# Substitutions in a minibinder for glucose-1-phosphate adenylyltransferase

The target is glucose-1-phosphate adenylyltransferase from flowering plants (Mesangiospermae): MYTSRRNLPPSMVNNSKITDSIISHGCFLDNCRIEHSVVGVRSRIGANVHLKDTVMLGADYYETDVERGELLAEGKVPIGIGENTTIQKCIIDKNARIGKNVTISNSEGVEEADRTSEGFYIRSGITIVLKNSVIADGLVI

The starting binder has 93 residues: MERLFDRLLRRIERGVARAKRKVRRKRISGHKRRRLLRELSDMLKESRMFFANMKRIYRAMGNPTERQLREMAAFARLFADVVMQHIRDVANA

Predicted structure:
Amino acid sequence: MYTSRRNLPPSMVNNSKITDSIISHGCFLDNCRIEHSVVGVRSRIGANVHLKDTVMLGADYYETDVERGELLAEGKVPIGIGENTTIQKCIIDKNARIGKNVTISNSEGVEEADRTSEGFYIRSGITIVLKNSVIADGLVI
Amino acid sequence: MERLFDRLLRRIERGVARAKRKVRRKRISGHKRRRLLRELSDMLKESRMFFANMKRIYRAMGNPTERQLREMAAFARLFADVVMQHIRDVANA
Repeated sequence: MYTSRRNLPPSMVNNSKITDSIISHGCFLDNCRIEHSVVGVRSRIGANVHLKDTVMLGADYYETDVERGELLAEGKVPIGIGENTTIQKCIIDKNARIGKNVTISNSEGVEEADRTSEGFYIRSGITIVLKNSVIADGLVI
Repeated sequence: MERLFDRLLRRIERGVARAKRKVRRKRISGHKRRRLLRELSDMLKESRMFFANMKRIYRAMGNPTERQLREMAAFARLFADVVMQHIRDVANA
């Protein structure tokens, strides 16, 4: 179900540290750290996530707690960012499904890469996670 | 640097305006038209937020290195490219 921005609730921020960032309406932030970032509407960011120098374009709809539970039970990734994930210098497109224990840091300094089969590409050292893509649990970039 | 941000945002603004005109002319339901126009407006608002944040970061840097400026410019250009692709997708939906 699609909702307009004016019908979105305020963002729910639980025990999170936010520095020099913009958080749009309708987000769920739980025990995360967000710095120098923009978090788009309807974003869900899990516990112990560190988001830095990143723009997250958000989601077109919410997944219910039941739907999220069913996805996780099937070994699938819900919309948003799973727990214990670290992301920097990234553009996360709409409805992206980023798993648990993912590291997006480009520690090897790759300037250009086409890994669209894995849900992302790299341009000028910046990781772009594709719209509607799945980034598997535990992936290290 | 701030002039780059202003040019990129103006590109997005013009793209949204063109896309809105195209959506208004489409032979689609009123509900679909309203949704697409809202998506375009949201993209513009999010873009304005992004470039406002980039300006704040830039102004806070003091003495940025040439590398830092290149990285900031590349990030801003890539953001604009991603948003422009979304705008085109909505216009053609």

The binder's second and third helices lie against a surface of strands and loops. The target's strands supply nonpolar residues such as Val55, Ile91 and Ile126, while its loops carry charged ones, including Arg42, Asp60, Asp93, Lys94 and Lys131.

Nothing here was measured: all structures and effects on binding come from a computational model. Each candidate makes substitutions in the running best binder and is compared with it.

## Candidate 1: Ile57→Pro and Leu78→Trp

Binder Ile57, in helix 2, rests on target His36, and binder Leu78, in helix 3, on target Arg123 and Ile126. What do proline and tryptophan do here?

Prediction: Binding is expected to weaken greatly, and no reliable pose emerges. Proline may disrupt the helix, or tryptophan may crowd the interface.

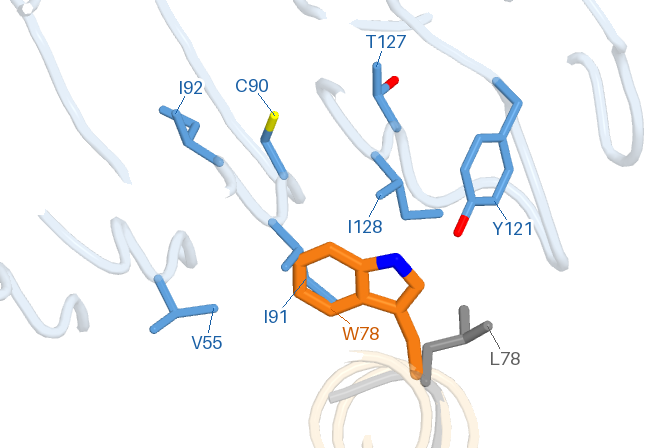
Leu78→Trp overlaid on the earlier pose near target Ile91 and Tyr121, with the old side chain gray, the new one orange and target residues blue. These views use one predicted model apiece and draw its polar contacts as dashes; the text counts only contacts that most of the models share.

## Candidate 2: Asp42→Tyr and Leu78→Asp

Binder Asp42, in helix 2, grazes target Arg5. What if it becomes aromatic while the leucine against target Arg123 and Ile126 becomes acidic?

Prediction: A large predicted loss follows, with no dependable placement. Despite the nearby arginine, aspartate may be costly to bury, though the tyrosine could also contribute.

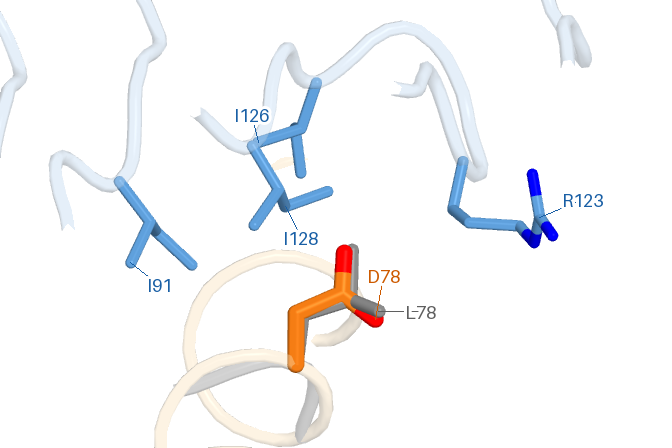
Leu78→Asp overlaid on the earlier pose near target Arg123 and Ile126.

## Candidate 3: Arg56→Met and Leu78→Phe

Binder Arg56, in helix 2, brushes target Ile22. How does methionine fare there, with phenylalanine replacing the leucine beside target Ile126?

Prediction: The candidate is far less likely to bind, by the model, and its position is uncertain. Phenylalanine preserves nonpolar character, so shape may matter, but the arginine's removal is not tested separately.

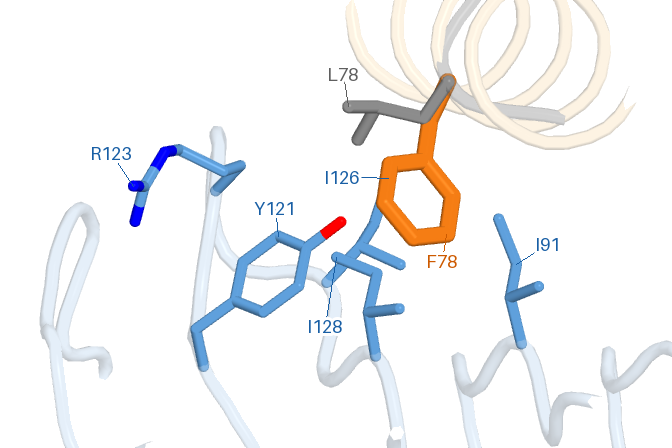
Leu78→Phe overlaid on the earlier pose near target Tyr121, Arg123 and Ile126.

## Candidate 4: Glu46→Tyr and Phe79→Met

Binder Glu46, in helix 2, lightly touches target Val41, Leu57 and Lys94. Binder Phe79, in helix 3, sits against target Val55. What follows from adding one ring and removing another?

Prediction: The pair is predicted to destabilize the complex severely. Without a trustworthy pose, contacts cannot show which substitution is responsible.

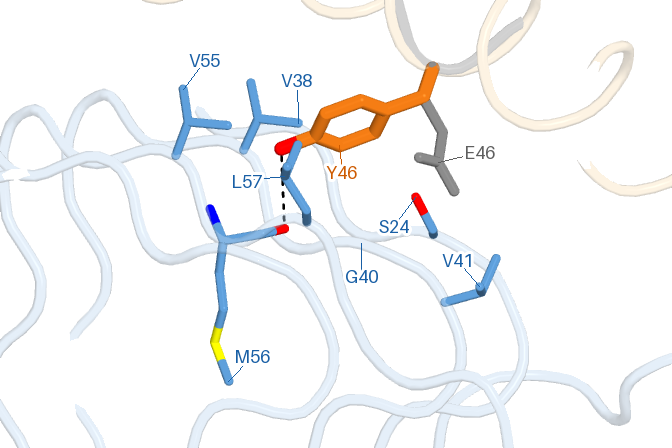
Glu46→Tyr with target Gly40, Val41 and Leu57.

## Candidate 5: Met49→Ser and His86→Tyr

Binder Met49, in helix 2, covers target Ile22 and Ser24. Binder His86, in helix 3, hydrogen-bonds to target Asp93 and touches target Lys94 and Lys131. How do serine and tyrosine compare?

Prediction: They are predicted to weaken binding. Serine keeps only target Ile22, while tyrosine keeps target Lys94 and hydrogen-bonds to target Asp60. Reduced packing or the lost histidine contacts could explain this.

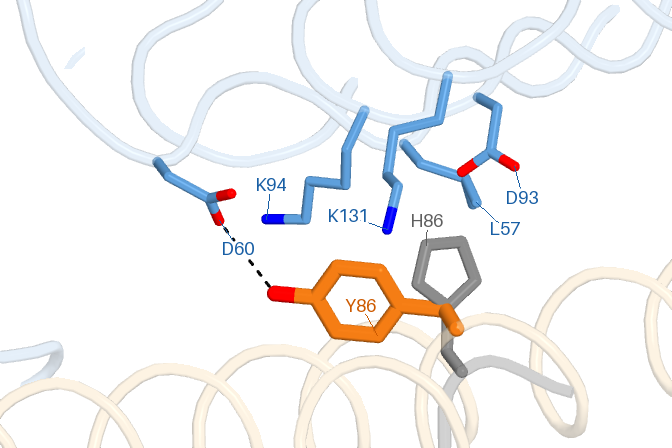
His86→Tyr with target Asp60, Asp93 and Lys94.

## Candidate 6: Leu78→Tyr

What happens when the only change is tyrosine for binder Leu78, which lies against target Arg123 and Ile126?

Prediction: The predicted loss is large, and the binder has no convincing placement. This isolates position 78, and suggests that its space suits a compact aliphatic side chain better than a ring.

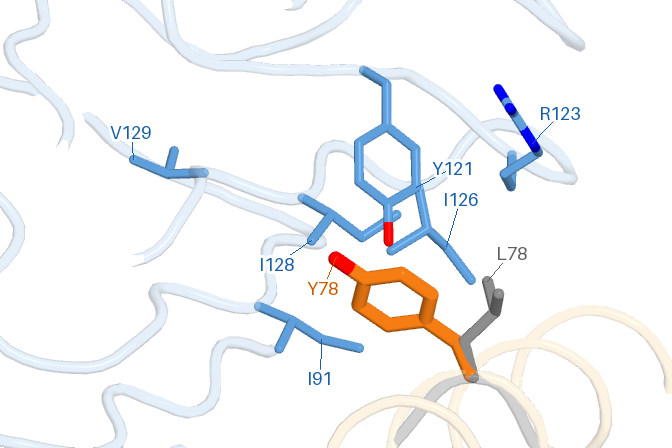
Leu78→Tyr overlaid on the earlier pose near target Ile91, Arg123 and Ile126.

## Candidate 7: His86→Asp

Binder His86 meets both acidic Asp93 and basic Lys94 and Lys131 on the target. How does a negative charge fare among them?

Prediction: It is predicted to strengthen binding greatly. Binder Asp86 forms a salt bridge with target Lys131, which probably outweighs repulsion from target Asp93. Elsewhere, binder Asp42 pairs with target Arg42, and binder Glu39 comes close to target Asp60. This candidate becomes the running best.

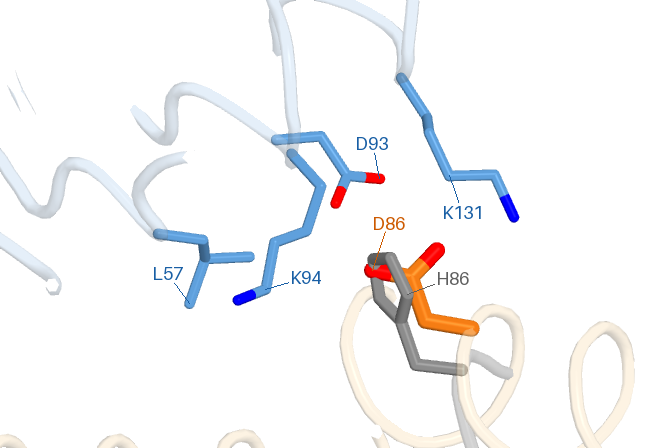
His86→Asp with target Asp93, Lys94 and Lys131.

## Candidate 8: Phe75→Asn

Binder Phe75, in helix 3, nestles among target Val55, Lys89, Cys90, Ile91 and Ile126. What does a small amide do in its place?

Prediction: By the model, binding becomes much less likely, with no reliable pose. Asparagine probably leaves this largely nonpolar patch unfilled.

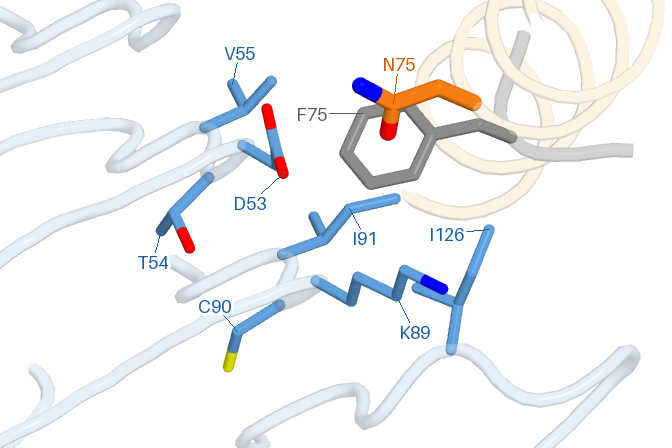
Phe75→Asn with target Val55, Ile91 and Ile126.

## Candidate 9: Asp86→Val

Binder Asp86 is attracted to target Lys131 and repelled by target Asp93. What is the effect of neutral valine?

Prediction: The modelled complex is strongly destabilized and its arrangement uncertain. Losing the salt bridge is a likely cause, and valine's modest helix propensity may add to it.

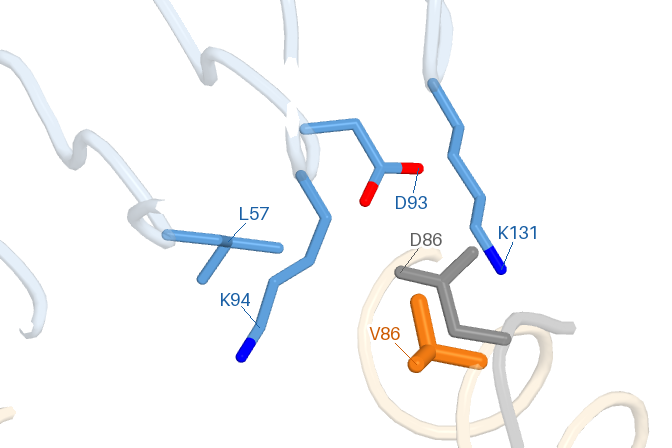
Asp86→Val with target Asp93 and Lys131.

## Candidate 10: Glu46→Tyr

In the running best, binder Glu46 lies on target Gly40 and hydrogen-bonds to the backbone of target Val41. What does tyrosine do on its own?

Prediction: This is a predicted loss. The ring only skims target Leu57, and although binder Arg56 gains a salt bridge with target Asp20, that apparently cannot replace glutamate's hold on the loop.

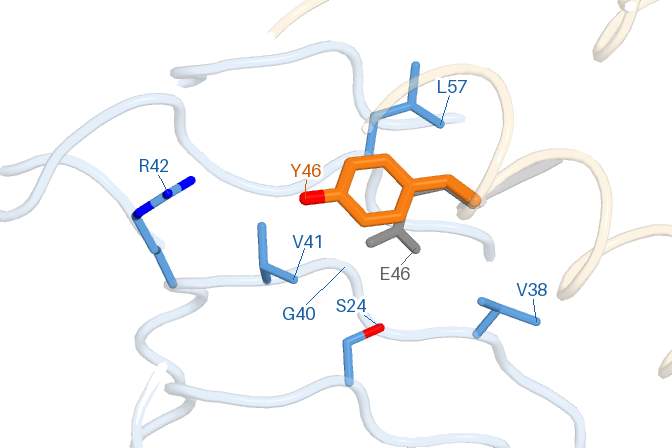
Glu46→Tyr with target Gly40, Val41, Arg42 and Leu57.

## Candidate 11: Phe75→Met and Val82→His

Binder Phe75 covers the patch around target Val55 and Ile91. Two turns along, binder Val82 meets target Ile91, Asp93 and Ile128. How do methionine and histidine fare?

Prediction: Binding is predicted to weaken sharply, leaving no credible pose. Methionine may fill the ring's space poorly, or histidine may be too large and polar for valine's.

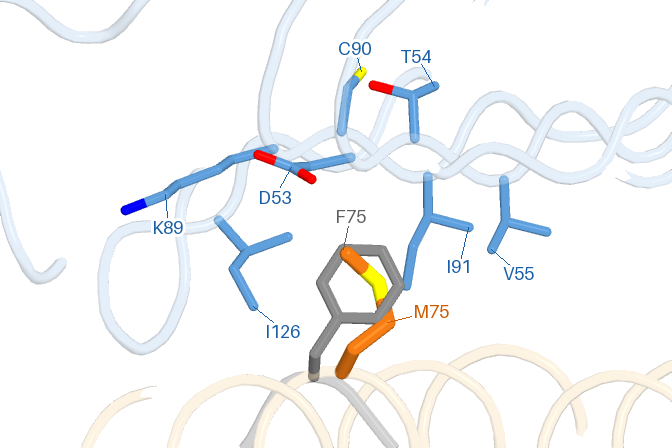
Phe75→Met with target Val55, Cys90 and Ile91.

## Candidate 12: Arg38→Gln and Leu78→Glu

Binder Arg38, in helix 2, sits near the like charge of target Arg42. What if it is neutralized while glutamate replaces the leucine against target Arg123 and Ile126?

Prediction: The result is a large predicted loss with no settled placement. Glutamine's effect is unknown, but the outcome fits a preference for leucine at position 78.

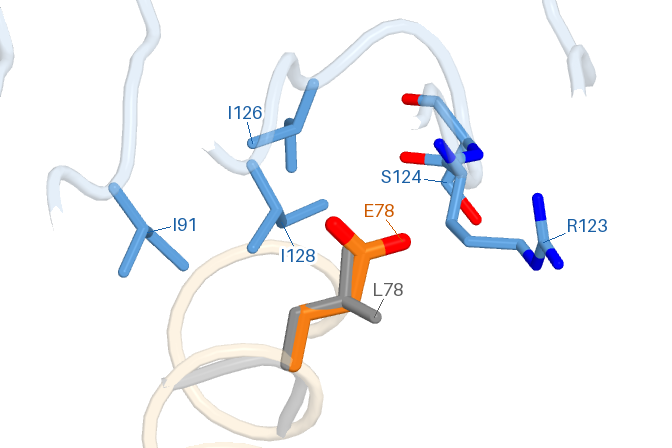
Leu78→Glu overlaid on the earlier pose near target Arg123, Ser124 and Ile126.

## Candidate 13: Glu39→His and Asp89→Trp

Binder Glu39, in helix 2, lies against the similarly charged target Asp60. Binder Asp89, in helix 3, forms a salt bridge with target Lys131. What comes of replacing both acids?

Prediction: This candidate is far less likely to bind, by the model. Histidine hydrogen-bonds to target Asp60 and tryptophan leans on target Lys131, but that lysine loses its salt bridges to binder positions 86 and 89, probably the main cost.

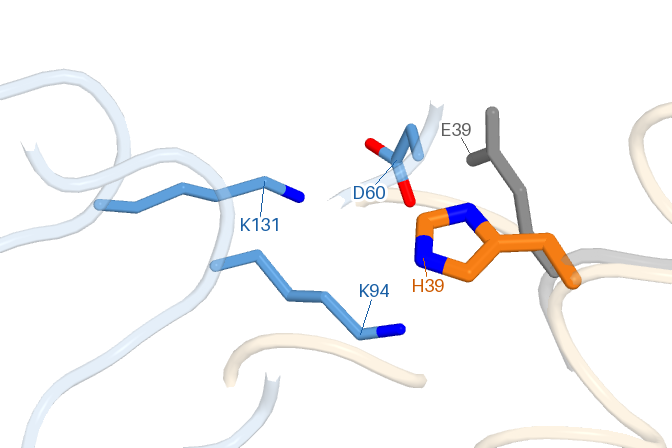
Glu39→His with target Asp60, Lys94 and Lys131.

## Candidate 14: Glu39→Met and Ile57→Arg

Binder Glu39 faces target Asp60, while binder Ile57 now has no consistent partner. What do methionine and arginine change?

Prediction: Together they give a predicted gain, and both enter the running best. Methionine only grazes target Asp60, and arginine target His36, while binder Asp42 loses its salt bridge. Relief of charge repulsion is a plausible reason, though neither substitution can be credited alone.

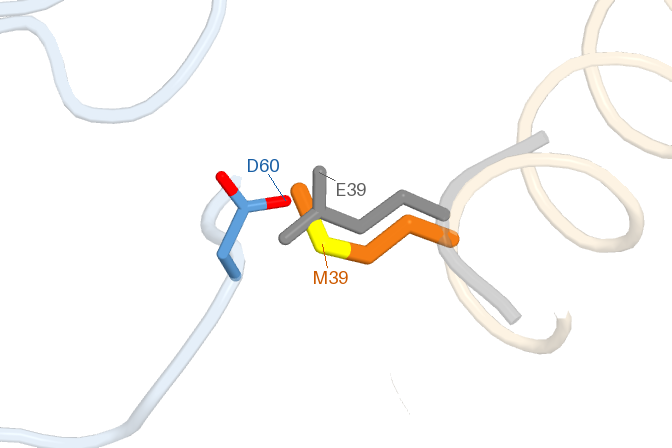
Glu39→Met with target Asp60.

## Candidate 15: Met43→Leu

Binder Met43, in helix 2, makes no lasting contact with the target. Does a branched side chain make a difference?

Prediction: Leucine is predicted to stabilize the complex and is carried forward. It settles against target Lys94, binder Asp42 regains its salt bridge with target Arg42, and binder Glu46 meets target Gly40. Leucine may seat the helix better against these loops.

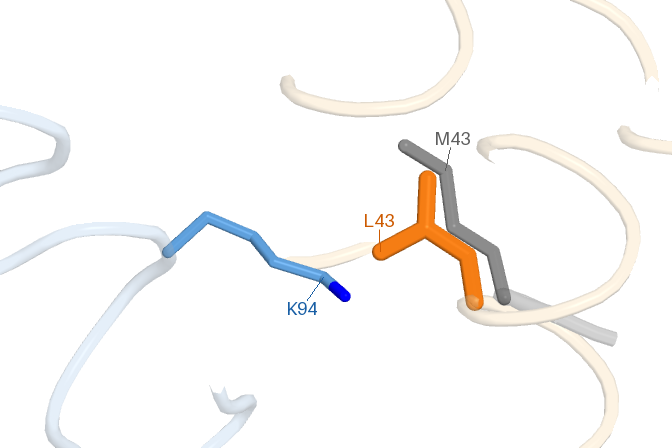
Met43→Leu with target Lys94.

## Candidate 16: Arg35→Gln and Phe75→Tyr

Binder Arg35, in helix 2, brushes target Tyr61. What if it becomes glutamine while the ring on target Val55, Ile91 and Ile126 gains a hydroxyl?

Prediction: Predicted binding is about the same, so the running best stays. Glutamine finds no regular partner. Tyrosine still touches target Ile91 and Ile126 and hydrogen-bonds to the target backbone at Asp53, Val55 and Cys90, perhaps just repaying the cost of burying its hydroxyl.

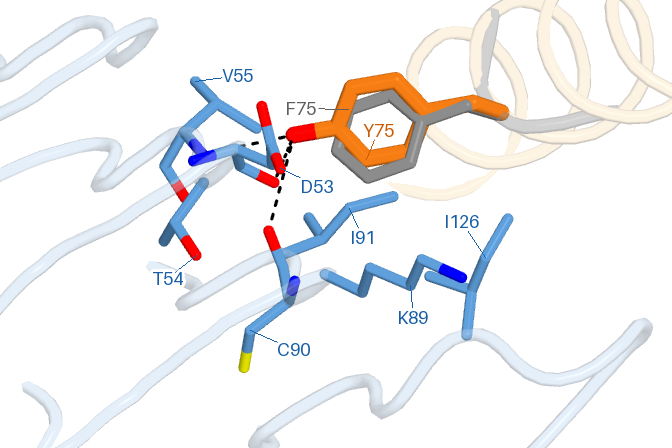
Phe75→Tyr with target Asp53, Val55 and Cys90.

## Candidate 17: Arg57→Lys

In the running best, binder Arg57 forms a salt bridge with target Asp53. How does lysine compare?

Prediction: The modelled complex is about as stable, and arginine is retained. Lysine makes the same bridge, suggesting that either positive side chain serves.

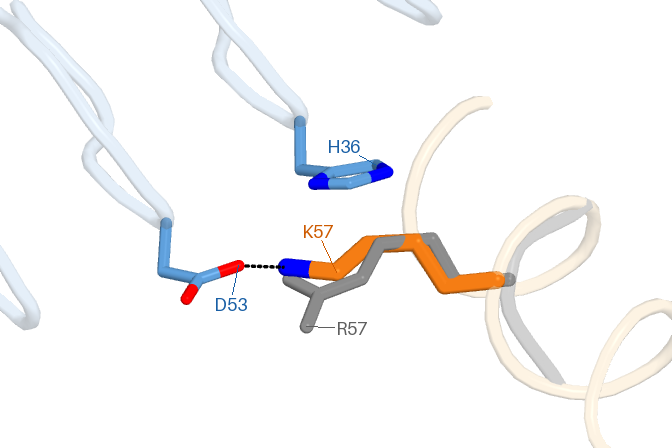
Arg57→Lys with target His36 and Asp53.

## Candidate 18: Lys45→Thr

Binder Lys45, in helix 2, hydrogen-bonds to target His25. What does the shorter threonine do?

Prediction: Little change in binding is expected, and the running best stands. Threonine trades the hydrogen bond for contact with target Arg5, so that bond appears dispensable.

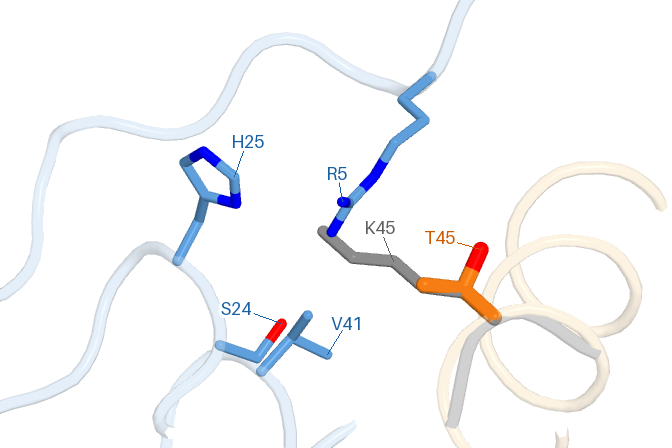
Lys45→Thr with target Arg5 and His25.

## The overall best design

Candidate 15 carries Glu39→Met, Met43→Leu, Ile57→Arg and His86→Asp. Its interface is confidently modelled, and it is predicted to bind far better than the start.

Its sequence is: MERLFDRLLRRIERGVARAKRKVRRKRISGHKRRRLLRMLSDLLKESRMFFANMKRRYRAMGNPTERQLREMAAFARLFADVVMQDIRDVANA

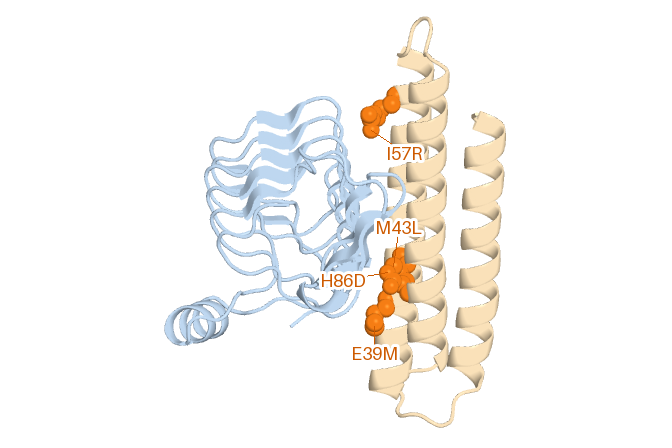
The whole final complex, with the target pale blue, the binder pale orange and the side chains that differ from the start as orange spheres.

## What this target wants from a binder

The predictions favor a nonpolar face on helix 3 against target Val55, Ile91 and Ile126. Binder position 75 suits an aromatic ring, either phenylalanine or tyrosine, and position 78 suits leucine. Binder Phe79 and Val82 extend this face, although neither is varied alone.

Around that core, the predictions favor aspartates at binder positions 86 and 89, both paired with target Lys131. On helix 2, they favor Glu46 against the backbone of target Val41 and Leu43 against target Lys94. Neutral methionine at binder position 39 and a positive charge at 57 are favored as a pair, while position 45 accepts lysine or threonine.

The predictions argue against rings or acids at binder position 78, a small polar residue at 75, tyrosine at 46, and substitutions that give up the salt bridges to target Lys131.